# Nanobody substitutions against a Medicago truncatula paired amphipathic helix protein

Target, the paired amphipathic helix protein (possibly a single domain of it): MKPQKMKRIYANRPVVDYEYVARYVMKVKTRFQHAGHVYSSFLDILQMYRQKEKNLDEVIREVAILFQGHDDLIHEFANFLPLRG

Starting binder, a 119-residue nanobody: QVQLQESGGGLVQAGGSLRLSCAASGSTSSDIFNGWYRQAPGKLRELVAAIFLLGFASYADSVKGRFTISRDNAKNTVYLQMNSLKAEDTAVYYCNAKDFGSSDEEEYWGQGTQVTVSS

The two are predicted to dock like this:
């Protein structure tokens, strides 16, 4: 069993870097190009978190509601959440 | 239009600490990425630390455990706390911001601040 020798890290979680974030944001924008209020609401939720007007639990709940029916977007968003210790 | 200004660089002994600041002005963005890069003479610029979506932070292997990136949204300022500094950390440090407003991404860079670590 040699494939694990150099990498003991979360095999199912992608490396989150700028390119991953950029691709995700553009996916959201494109998915909702005909319902632009969804994309703008997503950005607003993120901004309110950064301004400390929303906590993490509120963000998770609101994003799940906003992207209801789009399970891929919800799953990929979870990759941005801090790891729980 | 966003303008970024770094400060806090200087000369420090190995093992010491510095805190770099990157103040943004004119920002109207919902920035999803803020990064610190560094460039030593004769070397390519490299990403040192990034903070993005929901406060998730990412670090180059060479600085993990020693450097911490953070953001103060009230001051529109991003910080790099650098501890246990080594001579190899000597470089010009640049802050970066990227925004994904309603159109294509916008990227902004500061002018850089020198960090020199003496042995």
């Amino acid at each position: 069993m040699k494939p694990q020798k150099m990498k003991r890290i979360y095999a199912n979680r992608p490396v989150v870097d700028y390119e991953y974030v950029a691709r995700y944001v553009m996916k959201v924008k494109t998915r909702f190009q005909h319902a632009g209020h969804v994309y703008s609401s997503f950005l607003d939720i993120l901004q309110m978190y950064r301004q400390k007007e929303k906590n993490l639990d509120e963000v998770i709940r609101e994003v799940a509601i906003l992207f209801q029916g789009h399970d891929d977007l919800i799953h990929e968003f979870a990759n941005f959440l801090p790891l729980r210790g | 239009q966003v303008q970024l200004q770094e400060s806090g660089g200087g000369l420090v002994q190995a093992g010491g600490s510095l805190r770099l600041s990157c103040a943004a002005s004119g920002s109207t963005s919902s920035d999803i990425f803020n990064g610190w890069y560094r460039q030593a003479p004769g070397k390519l610029r490299e990403l040192v630390a990034a903070i993005f979506l929901l406060g998730f932070a990412s670090y180059a292997d060479s600085v993990k455990g020693r450097f911490t990136i953070s953001r103060d949204n009230a001051k529109n300022t991003v910080y790099l706390q650098m501890n246990s500094l080594k001579a190899e950390d000597t470089a010009v440090y640049y802050c970066n911001a990227k925004d994904f407003g309603s159109s294509d991404e916008e990227e902004y860079w500061g002018q850089g601040t020198q960090v020199t670590v003496s042995s």

The target site combined hydrophobic helical residues, including Y18, V21, V25, L46, F77 and F80, with loop residues 13–17, 81 and 82 and the basic side chains of K29 and R50. All structures and binding effects described here were computed, and none was measured.

Numbering is sequential along each chain rather than by an antibody scheme. Each round made substitutions in the template, the best binder so far. The first template was the starting nanobody, which had no reliable bound pose.

## The three CDR loops

In round 1, given L53M, S102T and E105D, the variant was expected to roughly equal the template in binding. Its M53, in CDR2, lay against target L46, F77 and F80, a suitable setting for a flexible hydrophobic chain. In CDR3, T102 grazed target K29 and D105 had no lasting partner.

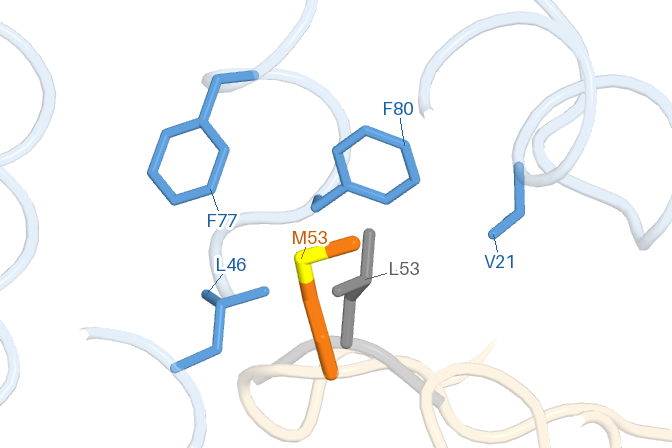
L53M with target V21, L46, F77 and F80, showing the old side chain in gray, the new in orange and target residues in blue. Here and below, any dashes link polar atoms that lie close in one sampled model; the description keeps to bonds found in a majority of the models.

In round 2, with the template as the baseline, D31I, I32D and K98L left predicted affinity about level. Moving a negative charge along CDR1 and removing a positive one from CDR3 produced no dependable pose.

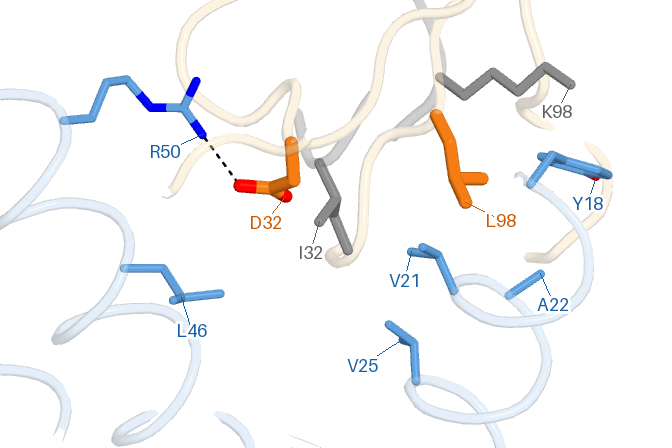
K98L and I32D with target Y18, V21, A22, V25, L46 and R50.

After S29G, L53F and E105P in round 3, the binder was modelled to hold the target about as tightly as the template did. A more flexible CDR1, an aromatic ring in CDR2 and a stiffer CDR3 left its placement unresolved.

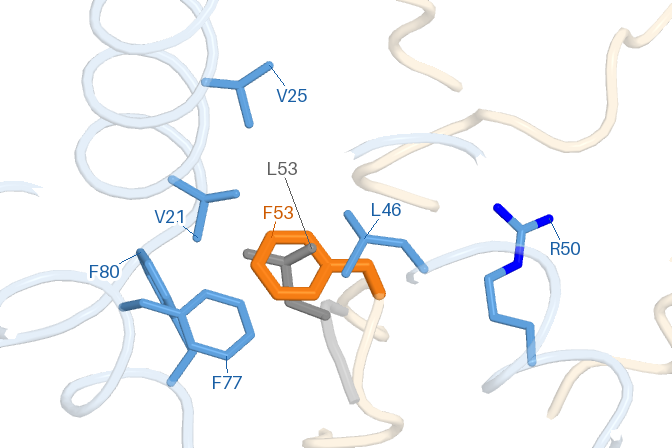
L53F with target V21, V25, L46, R50, F77 and F80.

The K98F, F100W and S102I variant of round 4 showed essentially unchanged predicted binding. It added hydrophobic bulk to CDR3 without settling on the target.

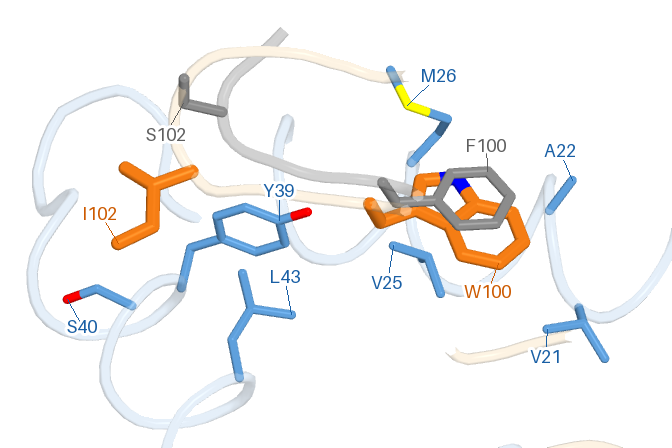
F100W and S102I with target V21, A22, V25, M26, Y39, S40 and L43.

For predicted binding, S29Q and I32L in round 5 were neutral. These CDR1 substitutions lengthened a polar side chain and reshaped an aliphatic one, and the pose stayed uncertain.

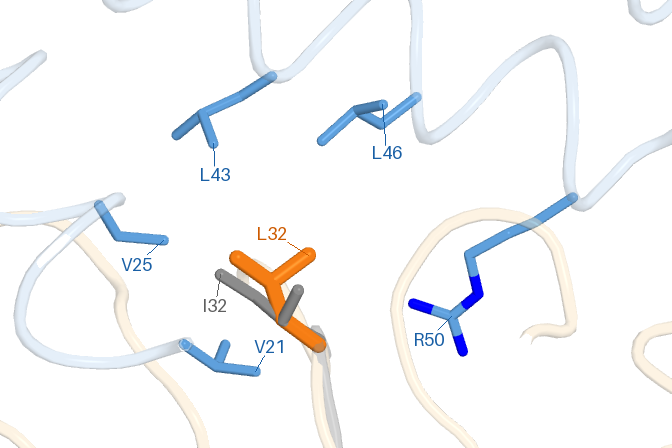
I32L with target V21, V25, L43, L46 and R50.

Bearing F52Y and L53R, the round 6 binder was predicted to bind less strongly. Both made CDR2 more polar, but neither template nor variant had contacts reliable enough to explain the decline.

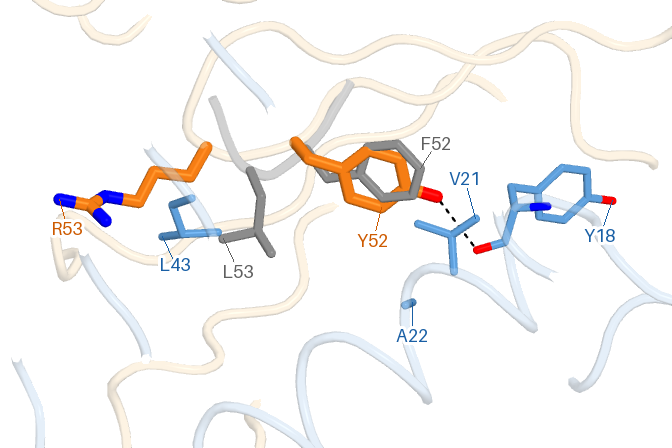
F52Y and L53R with target Y18, V21, A22 and L43, with the old binder overlaid on the new pose.

## CDR2 and CDR3 along the target's helices and loops

In round 7, given F56R, K98L and E107Q, the variant was expected to surpass the template in binding. It adopted a well-defined pose. R56 hydrogen-bonded to the backbone of target P14 and N79 and lay along V16, F80 and L83, despite the like charge of target R13 nearby. L98 rested on target Y18, which Q107 brushed.

Arginine suits exposed backbone carbonyls, and leucine suits an aromatic face. K98L had been part of a neutral set in round 2, however, and no single substitution could be credited. This variant became the template.

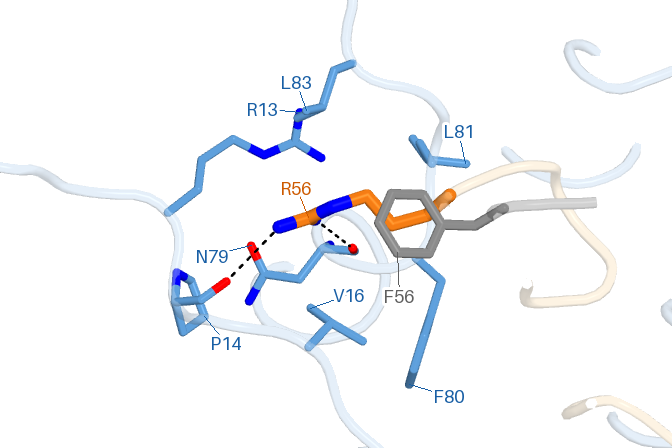
F56R with target R13, P14, V16, N79, F80, L81 and L83.

In round 8, relative to this template, L53K and L54V sharply lowered predicted affinity. L53 had packed against target L46, Y49 and R50, and L54 against Y49, L56, V59, F77 and F80. The variant had no reliable pose. Placing a charge on this largely hydrophobic surface, shortening the neighboring leucine, or both probably undid the anchor.

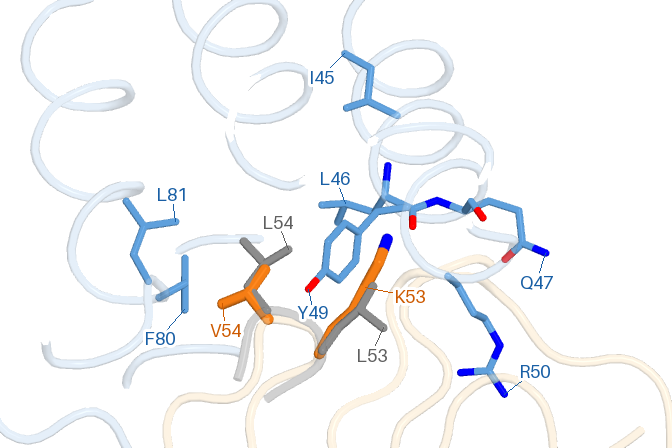
L54V and L53K with target I45, L46, Q47, Y49, R50, F80 and L81, with the variant overlaid on the earlier pose.

After S103T in round 9, the binder was predicted to hold on about as tightly as the template did. S103 had skimmed target K29, and T103 made a backbone hydrogen bond to it. That bond brought no evident benefit, and the substitution was not kept.

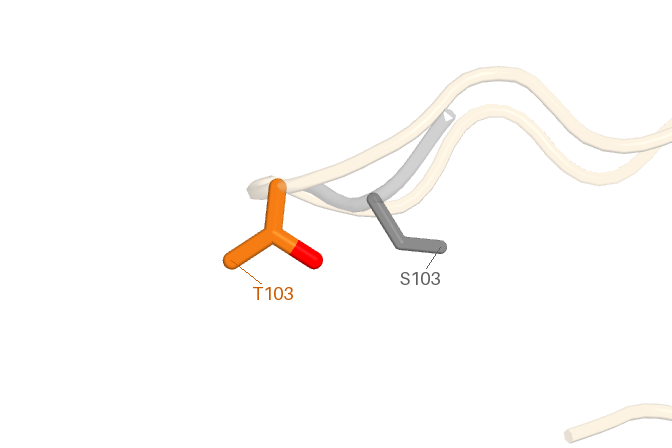
S103T, with no target residue near enough to be drawn.

The L54Y, G55V and F100V variant of round 10 showed poorer predicted binding. It lost the defined pose, in which L54 had occupied its hydrophobic patch, G55 had grazed target F80 and P82, and F100 had covered target A22 and V25. Tyrosine might have been too large, V55 might have strained the loop, or V100 might have covered too little.

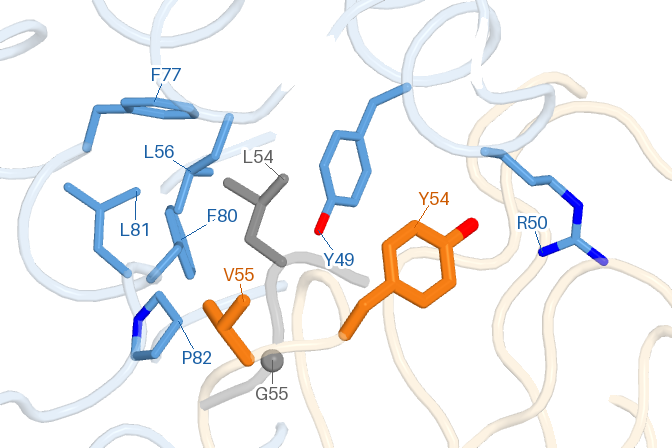
L54Y and G55V with target Y49, R50, L56, F77, F80, L81 and P82, with the variant overlaid on the earlier pose.

As far as predicted binding went, F52G in round 11 was neutral. The ring had packed on target V16, D17 and V21, whereas glycine made no steady contact. L53 gained target V21 and F80 but left R50, L54 traded target L56 for L81, and R56 lost its bond to target P14. These shifts apparently balanced, and the template was retained.

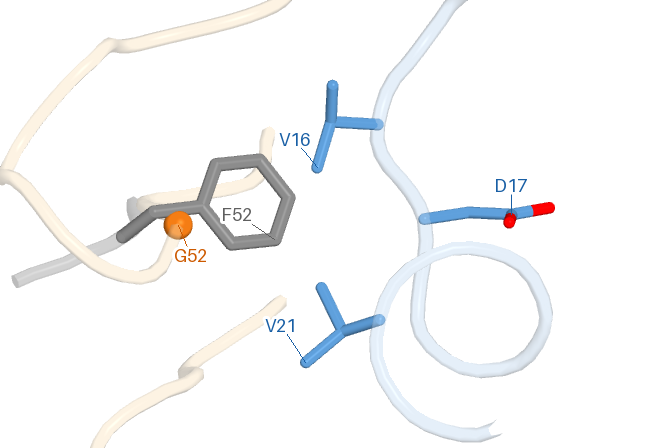
F52G with target V16, D17 and V21.

## CDR1 and the surface around target R50

Bearing D31I and G101T, the round 12 binder was predicted to bind far more strongly. D31 had only brushed target R50, while I31 made a backbone hydrogen bond to it, as did binder T28. T101 kept the glycine's light contact with target L43 and added one with Y39. Binder S58 gained target V15, and R56 left target L83.

Better seating of CDR1 against target R50 was a plausible cause, although the substitutions were not tested separately. Both passed into the new template.

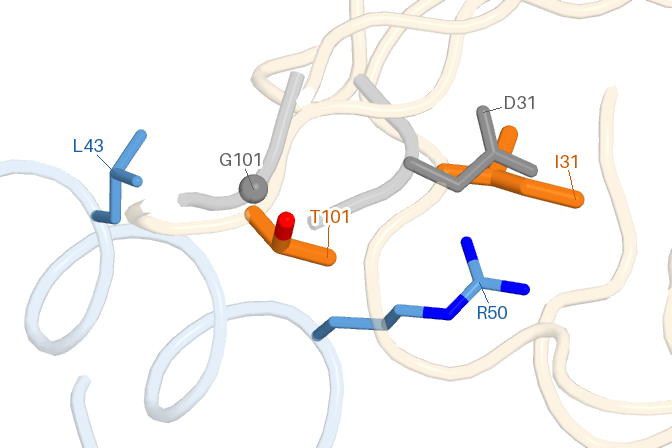
D31I and G101T with target L43 and R50.

In round 13, given I32D and D104G, the variant was expected to fall far short of the template in binding. I32 had packed on target V21, but D32 merely grazed target R50. G104 came lightly against target K29, where D104 had lacked a steady partner. The hydrogen bond from binder T28 to target R50 disappeared, as did the packing of S58 on target V15.

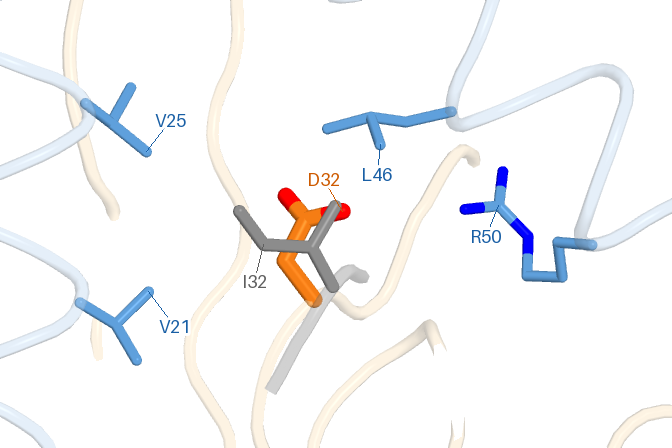
I32D with target V21, V25, L46 and R50.

In round 14, measured against the same computed template, I32D with A57T greatly lowered predicted affinity. Position 57 made no lasting contact as either residue. D32 again abandoned target V21, and binder T28 and N76 lost their bonds to target R50, casting suspicion on the shared aspartate.

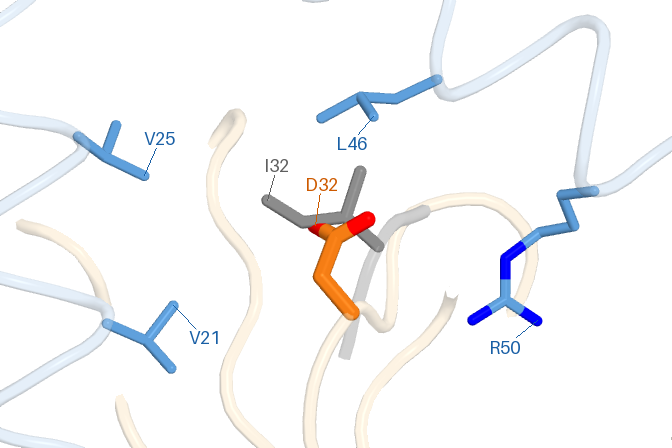
I32D, from the variant also carrying A57T, with target V21, V25, L46 and R50.

After I32D alone in round 15, the binder was modelled to hold the target much more loosely. D32 formed a salt bridge with target R50, yet both it and binder F33 lost target V21, and the T28 and N76 bonds broke again. The ion pair apparently could not repay the lost hydrophobic packing. In round 2, where a set containing I32D was neutral, there had been no settled interface to disrupt.

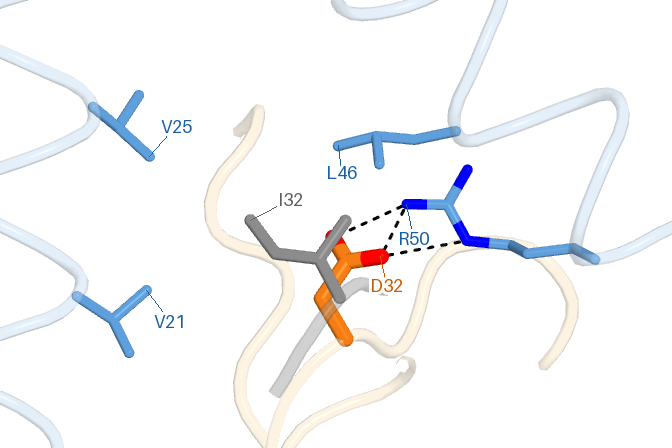
I32D alone with target V21, V25, L46 and R50.

## CDR2 on either side of L53 and L54

The G55D variant of round 16 showed weaker predicted binding. G55 had lightly touched target P82, whereas D55 skimmed Y49 without finding a charge partner. L53 lost target Y49 and R50 and L54 lost L46, although they gained F80 and L81, respectively. Together with round 10, this suggested that the loop needed glycine's small size or backbone freedom here.

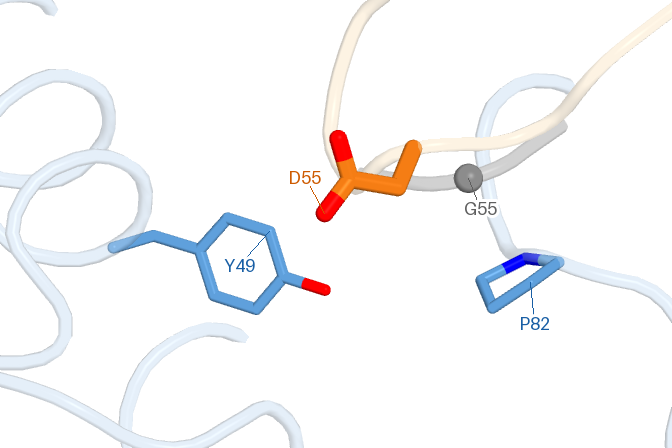
G55D with target Y49 and P82.

For predicted binding, F52G with D104G in round 17 was neutral. F52 had packed on target V21 and F80, while G52 only brushed V16, and G104 grazed target K29. L53 gained target V21 as I32 left it, and binder N34 hydrogen-bonded to target R50 as T28 let go. The template was kept.

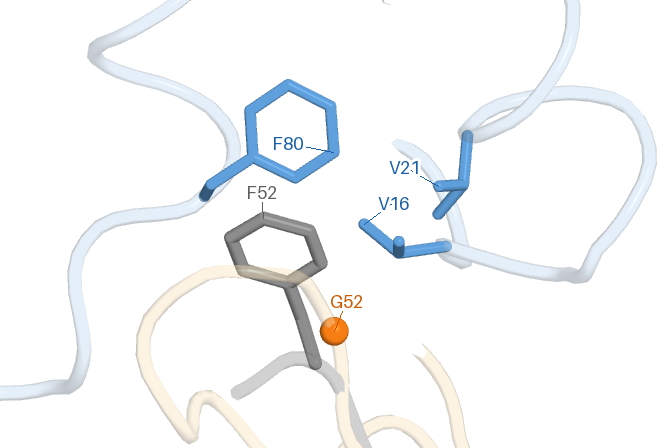
F52G, from the variant also carrying D104G, with target V16, V21 and F80.

Bearing F52G alone, the round 18 binder was predicted to bind far more strongly. G52 again gave up target V21 and F80 for a slight touch on V16. I32 moved from target V21 to V25, F33 gained target V16, and N34 bonded to target R50. T28 lost its bond to R50, and L53 left target Y49.

Removing the ring probably let neighboring residues settle more favorably. The benefit depended on context, since it was absent in round 11, before D31I and G101T. The comparison with round 17 implied that D104G cancelled it, for reasons the contacts did not reveal. F52G was carried forward.

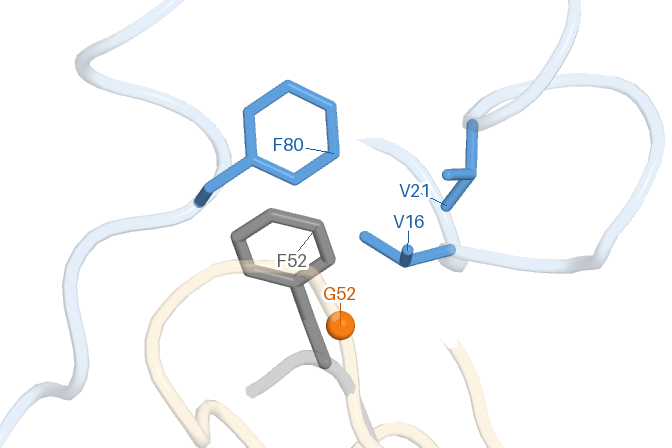
F52G alone with target V16, V21 and F80.

## The assembled interface

The round 18 variant was the best overall, with a well-defined modelled interface and far stronger predicted binding than the start. It carried D31I, F52G, F56R, K98L, G101T and E107Q.

Final binder: QVQLQESGGGLVQAGGSLRLSCAASGSTSSIIFNGWYRQAPGKLRELVAAIGLLGRASYADSVKGRFTISRDNAKNTVYLQMNSLKAEDTAVYYCNALDFTSSDEEQYWGQGTQVTVSS

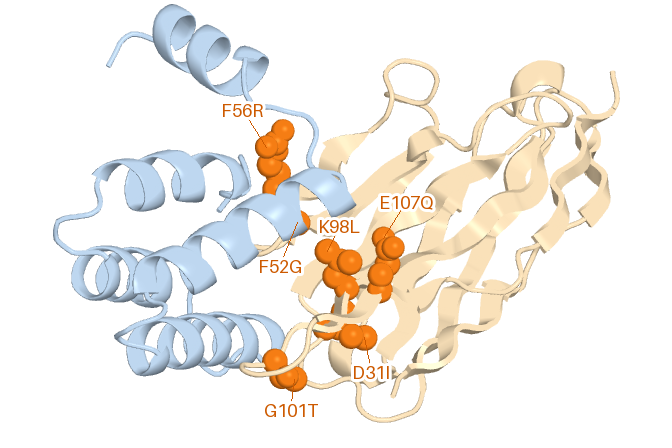
The whole final complex, with the target in pale blue, the binder in pale orange and side chains differing from the start as orange spheres.

## What the target wants from a binder

The predictions favored a broad hydrophobic contact. Binder L53 covered target V21, Y24, V25, L46 and F80, while L54 sat against Y49, L56, F77, F80 and L81. Binder I32, F33, L98 and F100 extended this cover over the target helix from Y18 to M26, and framework Y37 and W109 also packed on target Y18.

Hydrogen bonds secured the margins. Binder R56 and S58 engaged the backbone of the target's loops, and I31, N34 and N73 bonded to target R50. Binder E105 formed a salt bridge with target K29.

The predictions also favored glycine at binder position 55, retention of D104, and glycine at 52 once I31 and T101 were present. They disfavored aspartate at 32, even when it paired with target R50, and at 55. A positive charge at 53 and a smaller or larger residue at 54 also appeared unfavorable, though these were tested only alongside other substitutions.